Biochemist: The target is an ABM domain-containing protein from Mucilaginibacter galii, or possibly one domain of it: MVPEFYWGKKKATSHAAVTAITFKRSEQIELALVIYYITNTAMNVKLLAFLHCNTDAEDTFELELKKLVEASAAEEGCLHYELYQYENERCHYVIIEQWKDEAALQHHHETVHYKNFGRVAPVLLTKPVEVKVLTRLA

The starting minibinder has 93 residues: MKEKKREFLEILKKYKDEEGMKELVDDAEESFEENGDIDAAQLLEIFSAISALKPSVDPEEVKKLRRELLELYKKEDYDKMFEKVYEFVKKNQ

Here is the predicted structure of the unmutated complex.
């Protein structure tokens, strides 16, 4: 038996009788770990972004936000991207976002439309965007 | 106008060592080299960054210029936007 074949099957203990016994037990453990990772790492990412614009920037801000929303909603990993304004408070907005997974959200941050909004945001906003990542409870 | 944009970029180069300015100035230089122009979003970003670096500038002057730039941005009068940002940066260098 060559060592590199033994090493290539070391984690699975690859020879017939020993492999069969160890394979049954360790396969059940590894399968449980894989199911756990799939179940937990494939979870959607949901977040709220709270935005407050300067009062003299409201018209421009809404134009730029609508561009951001349209382009973001078209991203492959985007499940939801919706813009809301507070009912009784002008210049206060929330974006409700849902992404397929963490990788989709990370790709969103690298897009041209995200970066373009980031360029104009400091002149439009009174303060930095506040982001709250959410955990579903129900 | 092209010569003013080169002068503007030379002024901006002096800010490259300031916090957050290197990437902004590099992007503006690249845009000018590739397109002969600095786009409107870059001009707004430069205005915002310079006004933040210069707290001695009158806050009411900054607010007034911001309003003017946003109106010009909405009207797509980008030449006038450049002139106003150029004069602001030149005045406060």
């Amino acid at each position: 038996m060559v060592p590199e074949f033994y090493w290539g099957k070391k984690k699975a203990t690859s020879h017939a009788a020993v492999t069969a016994i160890t394979f049954k037990r360790s396969e059940q453990i590894e399968l449980a770990l894989v199911i756990y990772y799939i179940t937990n790492t494939a979870m959607n990412v949901k977040l709220l972004a709270f935005l407050h614009c300067n009062t003299d920037a409201e018209d421009t801000f809404e134009l730029e936000l609508k561009k951001l929303v349209e382009a973001s909603a078209a991203e492959e990993g985007c499940l939801h991207y919706e813009l809301y304004q507070y009912e009784n408070e002008r210049c206060h907005y929330v974006i409700i976002e849902q992404w397929k997974d963490e990788a989709a959200l990370q790709h969103h941050h690298e897009t041209v439309h995200y970066k373009n909004f980031g360029r104009v945001a400091p002149v439009l906003l009174t303060k930095p965007v506040e982001v709250k990542v959410l955990t579903r409870l129900a | 106008m092209k010569e003013k944009k080169r002068e503007f970029l030379e002024i901006l180069k002096k800010y490259k060592d300031e916090e957050g300015m290197k990437e902004l100035v590099d992007d503006a230089e690249e845009s000018f080299e590739e397109n002969g122009d600095i786009d409107a979003a870059q001009l707004l970003e430069i205005f915002s960054a310079i006004s933040a670096l210069k707290p001695s500038v009158d806050p009411e002057e900054v607010k007034k210029l911001r309003r003017e730039l946003l109106e010009l941005y909405k009207k797509e009068d980008y030449d006038k936007m450049f002139e106003k940002v150029y004069e602001f940066v030149k005045k406060n260098q």

Where does it sit?

Structural biologist: On a mostly helical site, where the target's hydrophobic Val123 and Leu124 are accompanied by charged Asp56, Glu64 and Arg119. The binder meets it mainly through helices 3 and 4. Every structure and binding outcome here is computed, not measured.

Biochemist: Would K63H with R66S be a step backward?

Structural biologist: Yes, predicted binding worsens. In binder helix 4, Lys63 only grazes the target's Asp56, but Arg66 forms a salt bridge with it and rests against target Asn54 and Val123. Serine lacks that reach and charge, which may be why this design cannot be placed reliably. The start remains the baseline.

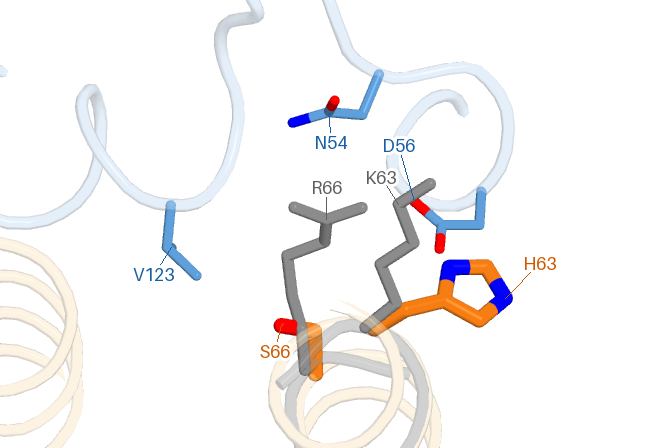
R66S and K63H overlaid on the earlier pose, with old side chains gray, new ones orange, and target Asn54, Asp56 and Val123 blue. These views use one predicted model apiece and draw its polar contacts as dashes; only those that persist from model to model count as bonds in the text.

Biochemist: Evaluate F47W with R66N: better binder, worse, or equivalent?

Structural biologist: Worse, by prediction, with no dependable pose. Phe47, in binder helix 3, lies against target Val123, and tryptophan adds bulk there. Neutral asparagine cannot replace Arg66's salt bridge, a plausible cause, though the mutations aren't separated.

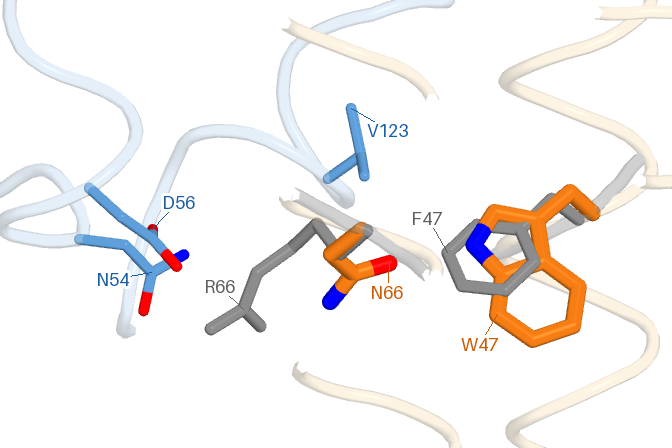
R66N and F47W overlaid on the earlier pose, near target Asn54, Asp56 and Val123.

Biochemist: True or false: D17E with S48V changes binding very little.

Structural biologist: False; modelled binding deteriorates, and the placement becomes uncertain. The binder's loop residue Asp17 has no steady target contact, while Ser48 in helix 3 just brushes target Pro122 and Val123. Branched valine may suit that helix poorly, but the contacts don't settle it.

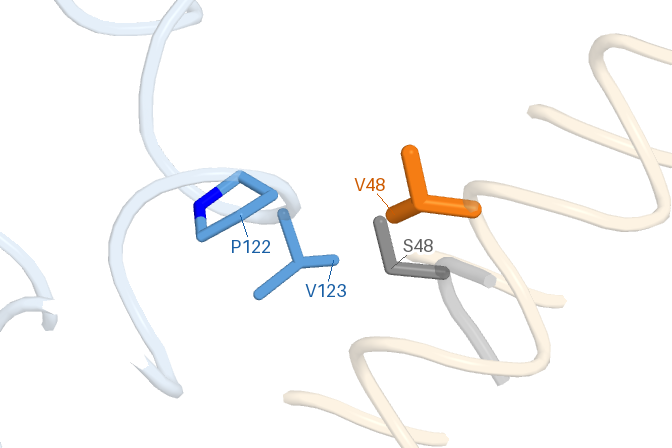
S48V beside target Pro122 and Val123.

Biochemist: What would you expect from A41T with F47W?

Structural biologist: Expect roughly unchanged binding. In binder helix 3, Ala41 skims target Arg119 and Val120; threonine settles against Val120, and Trp47 keeps phenylalanine's contact with target Val123. The binder's Asp27 loses its salt bridge to Arg119. Tryptophan seems tolerable here, casting more suspicion on R66N earlier. The baseline stays.

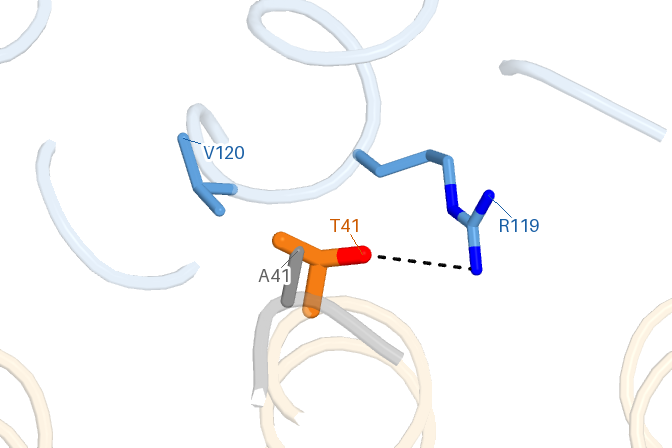
A41T beside target Arg119 and Val120.

Biochemist: Would L44F with K74E set the binder back?

Structural biologist: Yes, computed binding worsens, and no trustworthy pose emerges. Leu44 in binder helix 3 touches target Val123, and Lys74 in helix 4 pairs with target Asp59. Phenylalanine could crowd the first contact, while glutamate could turn the second into repulsion.

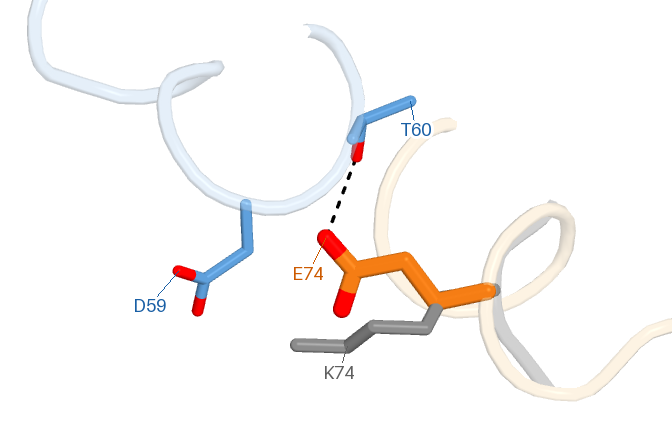
K74E near target Asp59 and Thr60.

Biochemist: Is E45Y with R66E better, worse, or equivalent?

Structural biologist: A worse binder in the prediction, without a reliable placement. Glu45 in binder helix 3 lies along target Arg119 and forms a salt bridge with it. Tyrosine removes that charge, while Glu66 would face the target's acidic Asp56. Either disruption could be responsible.

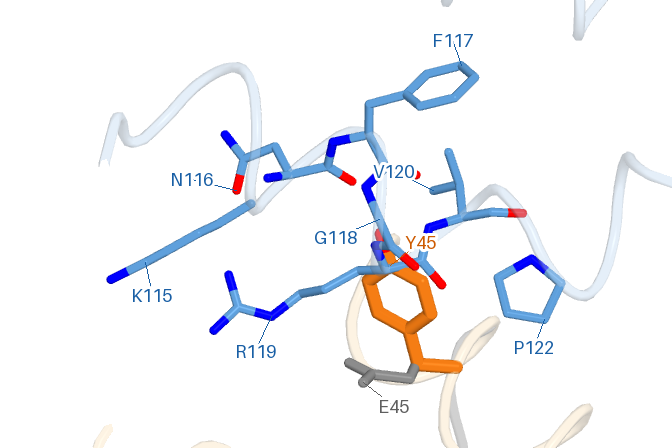
E45Y overlaid on the earlier pose, near target Asn116, Arg119, Val120 and Pro122.

Biochemist: True or false: A41P with S48H makes little difference.

Structural biologist: False; predicted binding improves, and this becomes the baseline. Glancing contacts turn into real packing: binder Pro41 against target Val120, and binder His48 against target Pro122 and Val123. The binder's Arg66 does lose contact with target Asn54. Both rings may fill space that the smaller residues leave open, and proline is often tolerated near a helix's beginning, but neither earns the credit alone.

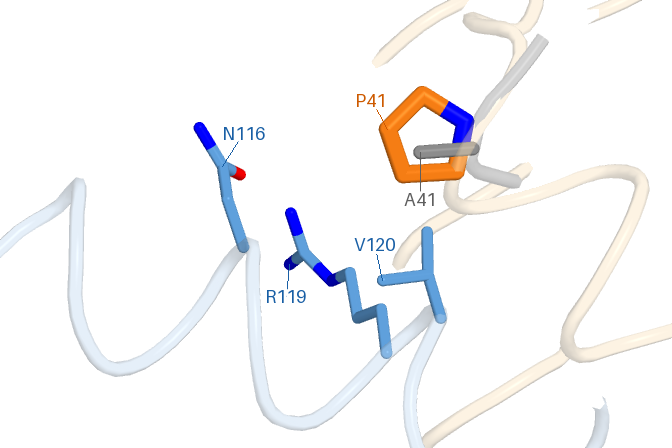
A41P beside target Asn116, Arg119 and Val120.

Biochemist: What should I expect on adding L70V and K74R?

Structural biologist: Expect much stronger binding, probably; both carry forward. In binder helix 4, Val70 keeps leucine's contacts with target Ala57 and Leu124 and picks up Thr60. Arg74 also leans on Thr60, replacing lysine's salt bridge to target Asp59 and contact with Leu63. Elsewhere, binder Tyr73 reaches target Val120, while binder Phe47 leaves target Val123. Perhaps the pair lets helix 4 seat more snugly.

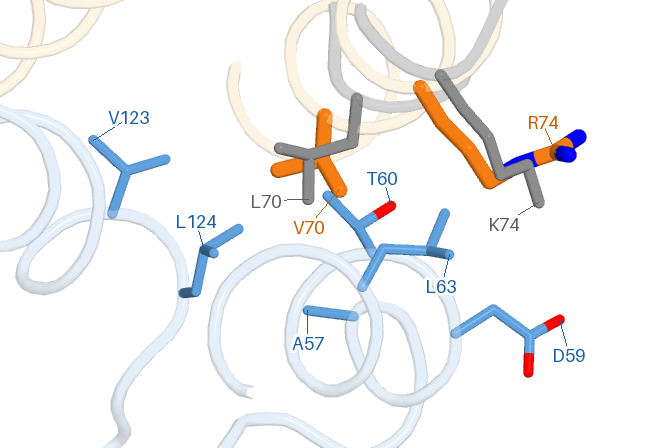
L70V and K74R among target Ala57, Asp59, Thr60, Leu63 and Leu124.

Biochemist: Would F8L with R67K be a step backward?

Structural biologist: No, a predicted step forward, and the new baseline. Position 8 in binder helix 1 has no steady target contact either way, and Lys67 in helix 4 touches target Asp56 as arginine does. The gains may be indirect: binder Phe47 regains target Val123, and binder Arg66 hydrogen-bonds to that valine's backbone. Which mutation is responsible is unclear.

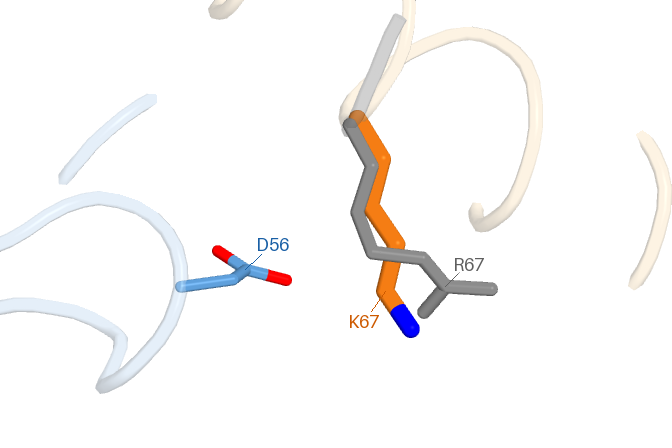
R67K beside target Asp56.

Biochemist: Evaluate P41Y with F47L: better, worse, or equivalent?

Structural biologist: Far worse, as modelled, with no credible pose. In the baseline, binder Pro41 nestles among target Asn116, Arg119 and Val120. Tyrosine may be too large for a spot that accepts alanine, threonine and proline, and Leu47 may cover target Val123 less well than an aromatic ring does.

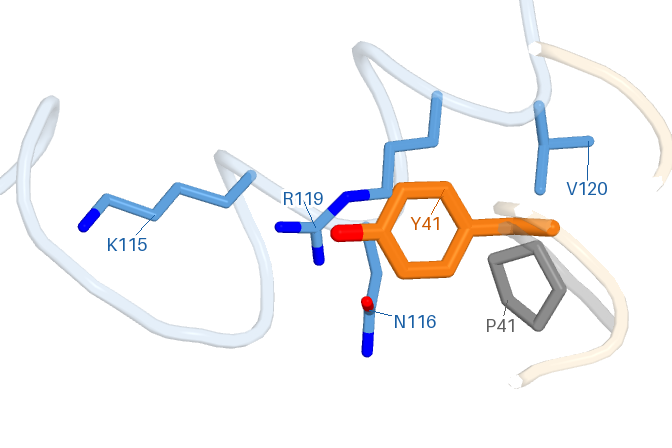
P41Y overlaid on the earlier pose, near target Lys115, Asn116, Arg119 and Val120.

Biochemist: True or false: Q42H with F82L changes binding very little.

Structural biologist: True, according to the prediction. His42 in binder helix 3 rests against target Arg119 just as glutamine does, and position 82 in helix 5 makes no lasting target contact with either side chain. Neither mutation is kept.

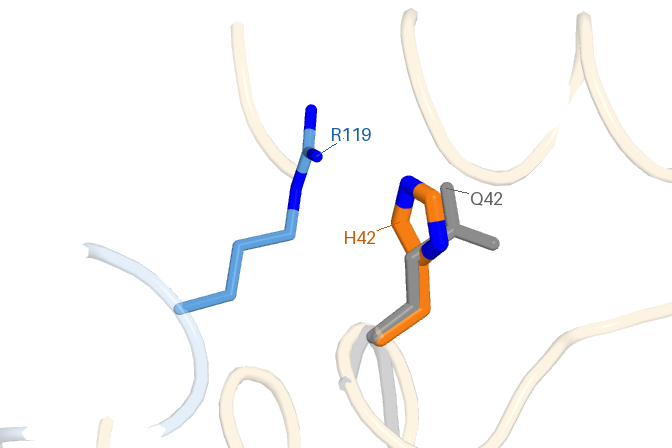
Q42H beside target Arg119.

Biochemist: What would you expect from Q42H paired with E10A?

Structural biologist: Expect about the same binding. Binder His42 adds a hydrogen bond to its contact with target Arg119, while position 10 in helix 1 stays out of the interface. A new hydrogen bond may gain little when it replaces bonds to water.

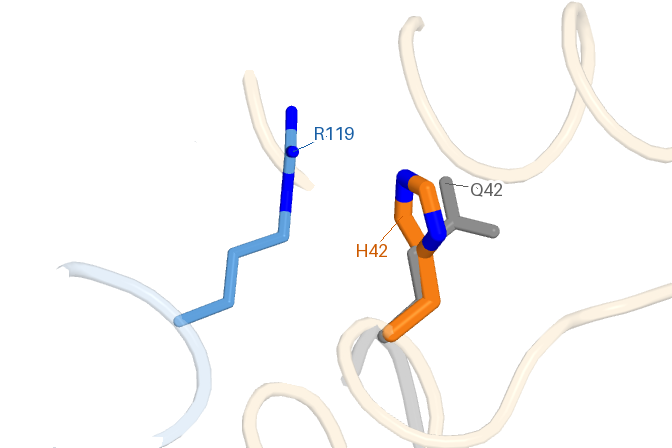
Q42H with the target's Arg119.

Biochemist: Would H48Y with Y73W lose ground?

Structural biologist: Yes, predicted binding worsens sharply. Binder Tyr48 keeps histidine's contact with target Val123 but loses Pro122. In helix 4, Trp73 retains tyrosine's contacts with target Thr60, Glu64 and Val120, including the Glu64 hydrogen bond, and adds Val123 and Leu124.

The pose shifts, however. Target Arg119 loses binder Asp27 and Gln42 and pairs with binder Asp39, while binder Leu44 leaves target Val120. Binder Val70 gains a backbone hydrogen bond to target Thr60, and binder Arg74 meets target Asp59. The larger rings may force a poorer overall fit despite the added contacts.

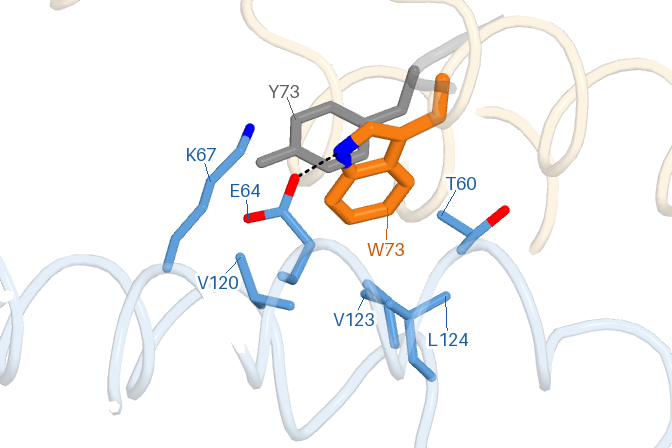
Y73W among target Thr60, Glu64, Val120, Val123 and Leu124.

Biochemist: How does E18K with F88Y compare: better, worse, or equivalent?

Structural biologist: Equivalent in predicted binding. Binder position 18 is in a loop and 88 is in helix 5. Neither engages the target steadily before or after, which probably explains why even a charge reversal matters little.

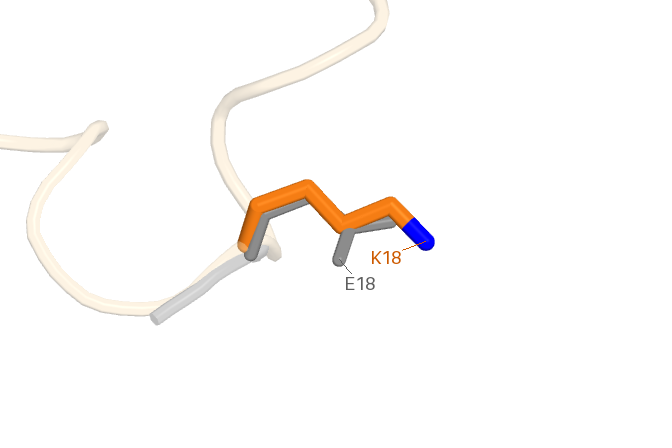
E18K, with no target residue close enough to draw.

Biochemist: True or false: Q42H with K80G leaves binding much as it is.

Structural biologist: True, as computed. Binder His42 touches and hydrogen-bonds to target Arg119, and position 80 in helix 5 remains off the interface. Target Val123 loses its packing with binder Phe47 and His48 and its hydrogen bond from Arg66. The contacts don't explain why this costs so little.

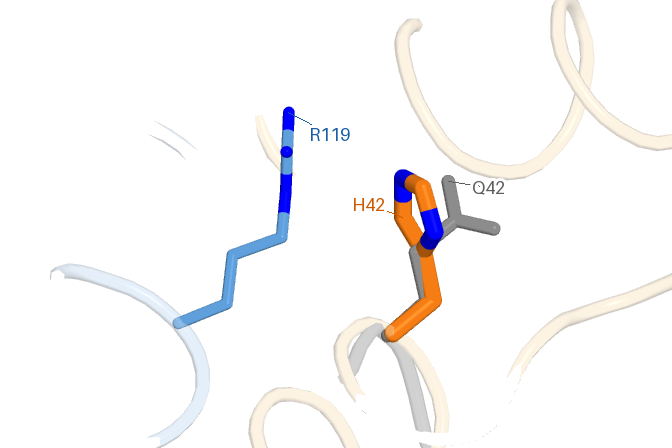
Q42H next to target Arg119.

Biochemist: What would you expect if L44Q and E45L were applied?

Structural biologist: Expect much weaker binding, likely; the design has no convincing placement. The baseline's Leu44 covers target Val120 and Val123, and its Glu45 pairs with target Arg119. The mutations put a polar group by the valines and a hydrophobic one by the charge, so both look mismatched, though their effects aren't isolated.

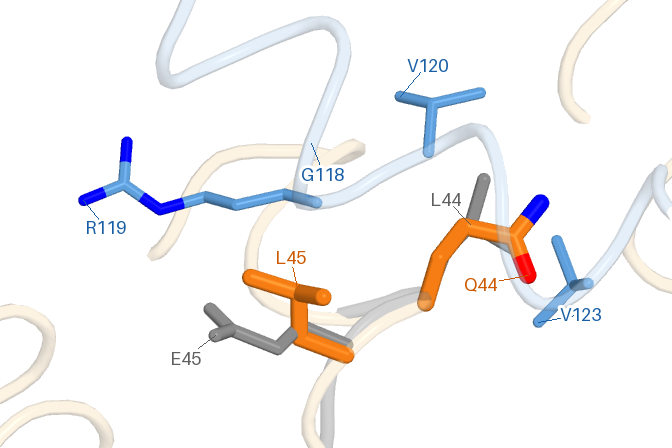
E45L and L44Q overlaid on the earlier pose, near target Gly118, Arg119, Val120 and Val123.

Biochemist: Would Q42H with V57I be a step backward?

Structural biologist: No, the prediction is more like standing still. Binder His42 again adds a hydrogen bond to target Arg119, and the binder's loop position 57 has no steady target contact either way. Binder Arg66 loses its bond to the target's Val123 backbone, possibly offsetting any gain.

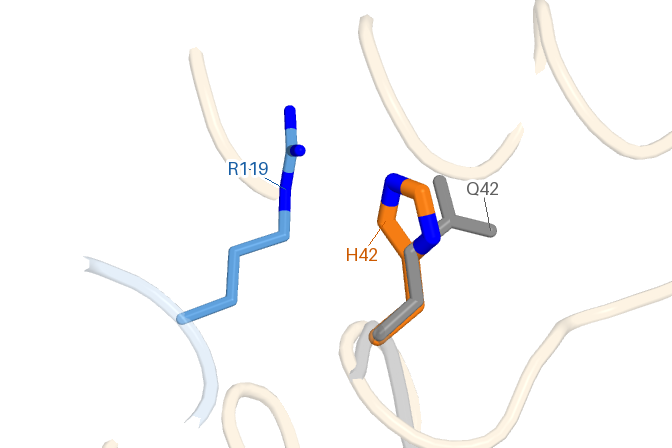
Q42H near target Arg119.

Biochemist: Evaluate Q42H with F88Y: better, worse, or equivalent?

Structural biologist: Equivalent, as modelled, so the baseline holds. Binder His42 preserves glutamine's packing against target Arg119, Tyr88 stays off the interface, and binder Arg66 loses its hydrogen bond to target Val123. In none of its pairings does Q42H bring a clear predicted advantage.

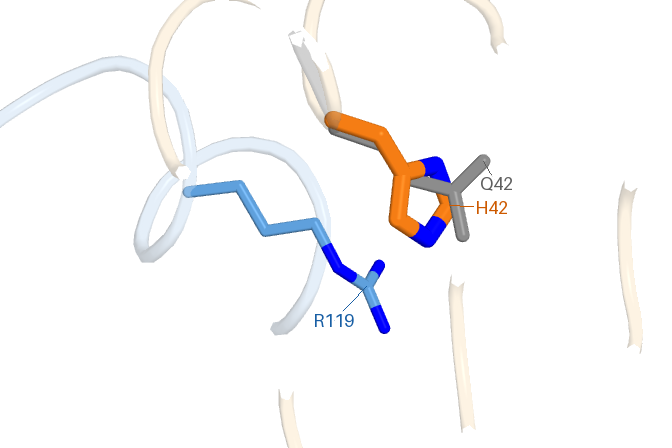
Q42H alongside target Arg119.

Biochemist: Which design is best overall?

Structural biologist: The one carrying F8L, A41P, S48H, R67K, L70V and K74R. It is predicted to bind far better than the start, with a confidently modelled interface: MKEKKRELLEILKKYKDEEGMKELVDDAEESFEENGDIDAPQLLEIFHAISALKPSVDPEEVKKLRKELVELYRKEDYDKMFEKVYEFVKKNQ

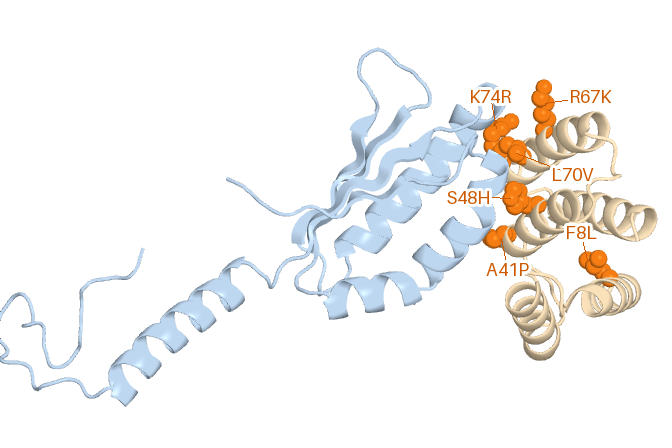
The final complex, with the target pale blue, the binder pale orange, and side chains that differ from the start as orange spheres.

Biochemist: So what does this target want from a binder?

Structural biologist: The predictions favor close-fitting cover for the target's Val120, Pro122, Val123 and Leu124. Binder helix 3 supplies compact Pro41, hydrophobic Leu44, an aromatic ring at 47 and the modest ring of His48. Helix 4 adds small, hydrophobic Val70, plus Tyr73, which also hydrogen-bonds to target Glu64.

Around that patch, they favor complementary charges: binder Asp27 and Glu45 for target Arg119, and binder Arg66 for target Asp56, with Lys67 alongside. Binder position 42 accepts glutamine or histidine. Arg74 arrives with the large gain but is not among the final steady contacts, so its role is uncertain.

They disfavor designs that remove the binder's charge at 45 or 66, make 44 polar or bulkier, or put larger rings at 41, 48 and 73, as well as those with valine at 48 or glutamate at 74. Because the mutations come in pairs, each of these single-position lessons is an inference.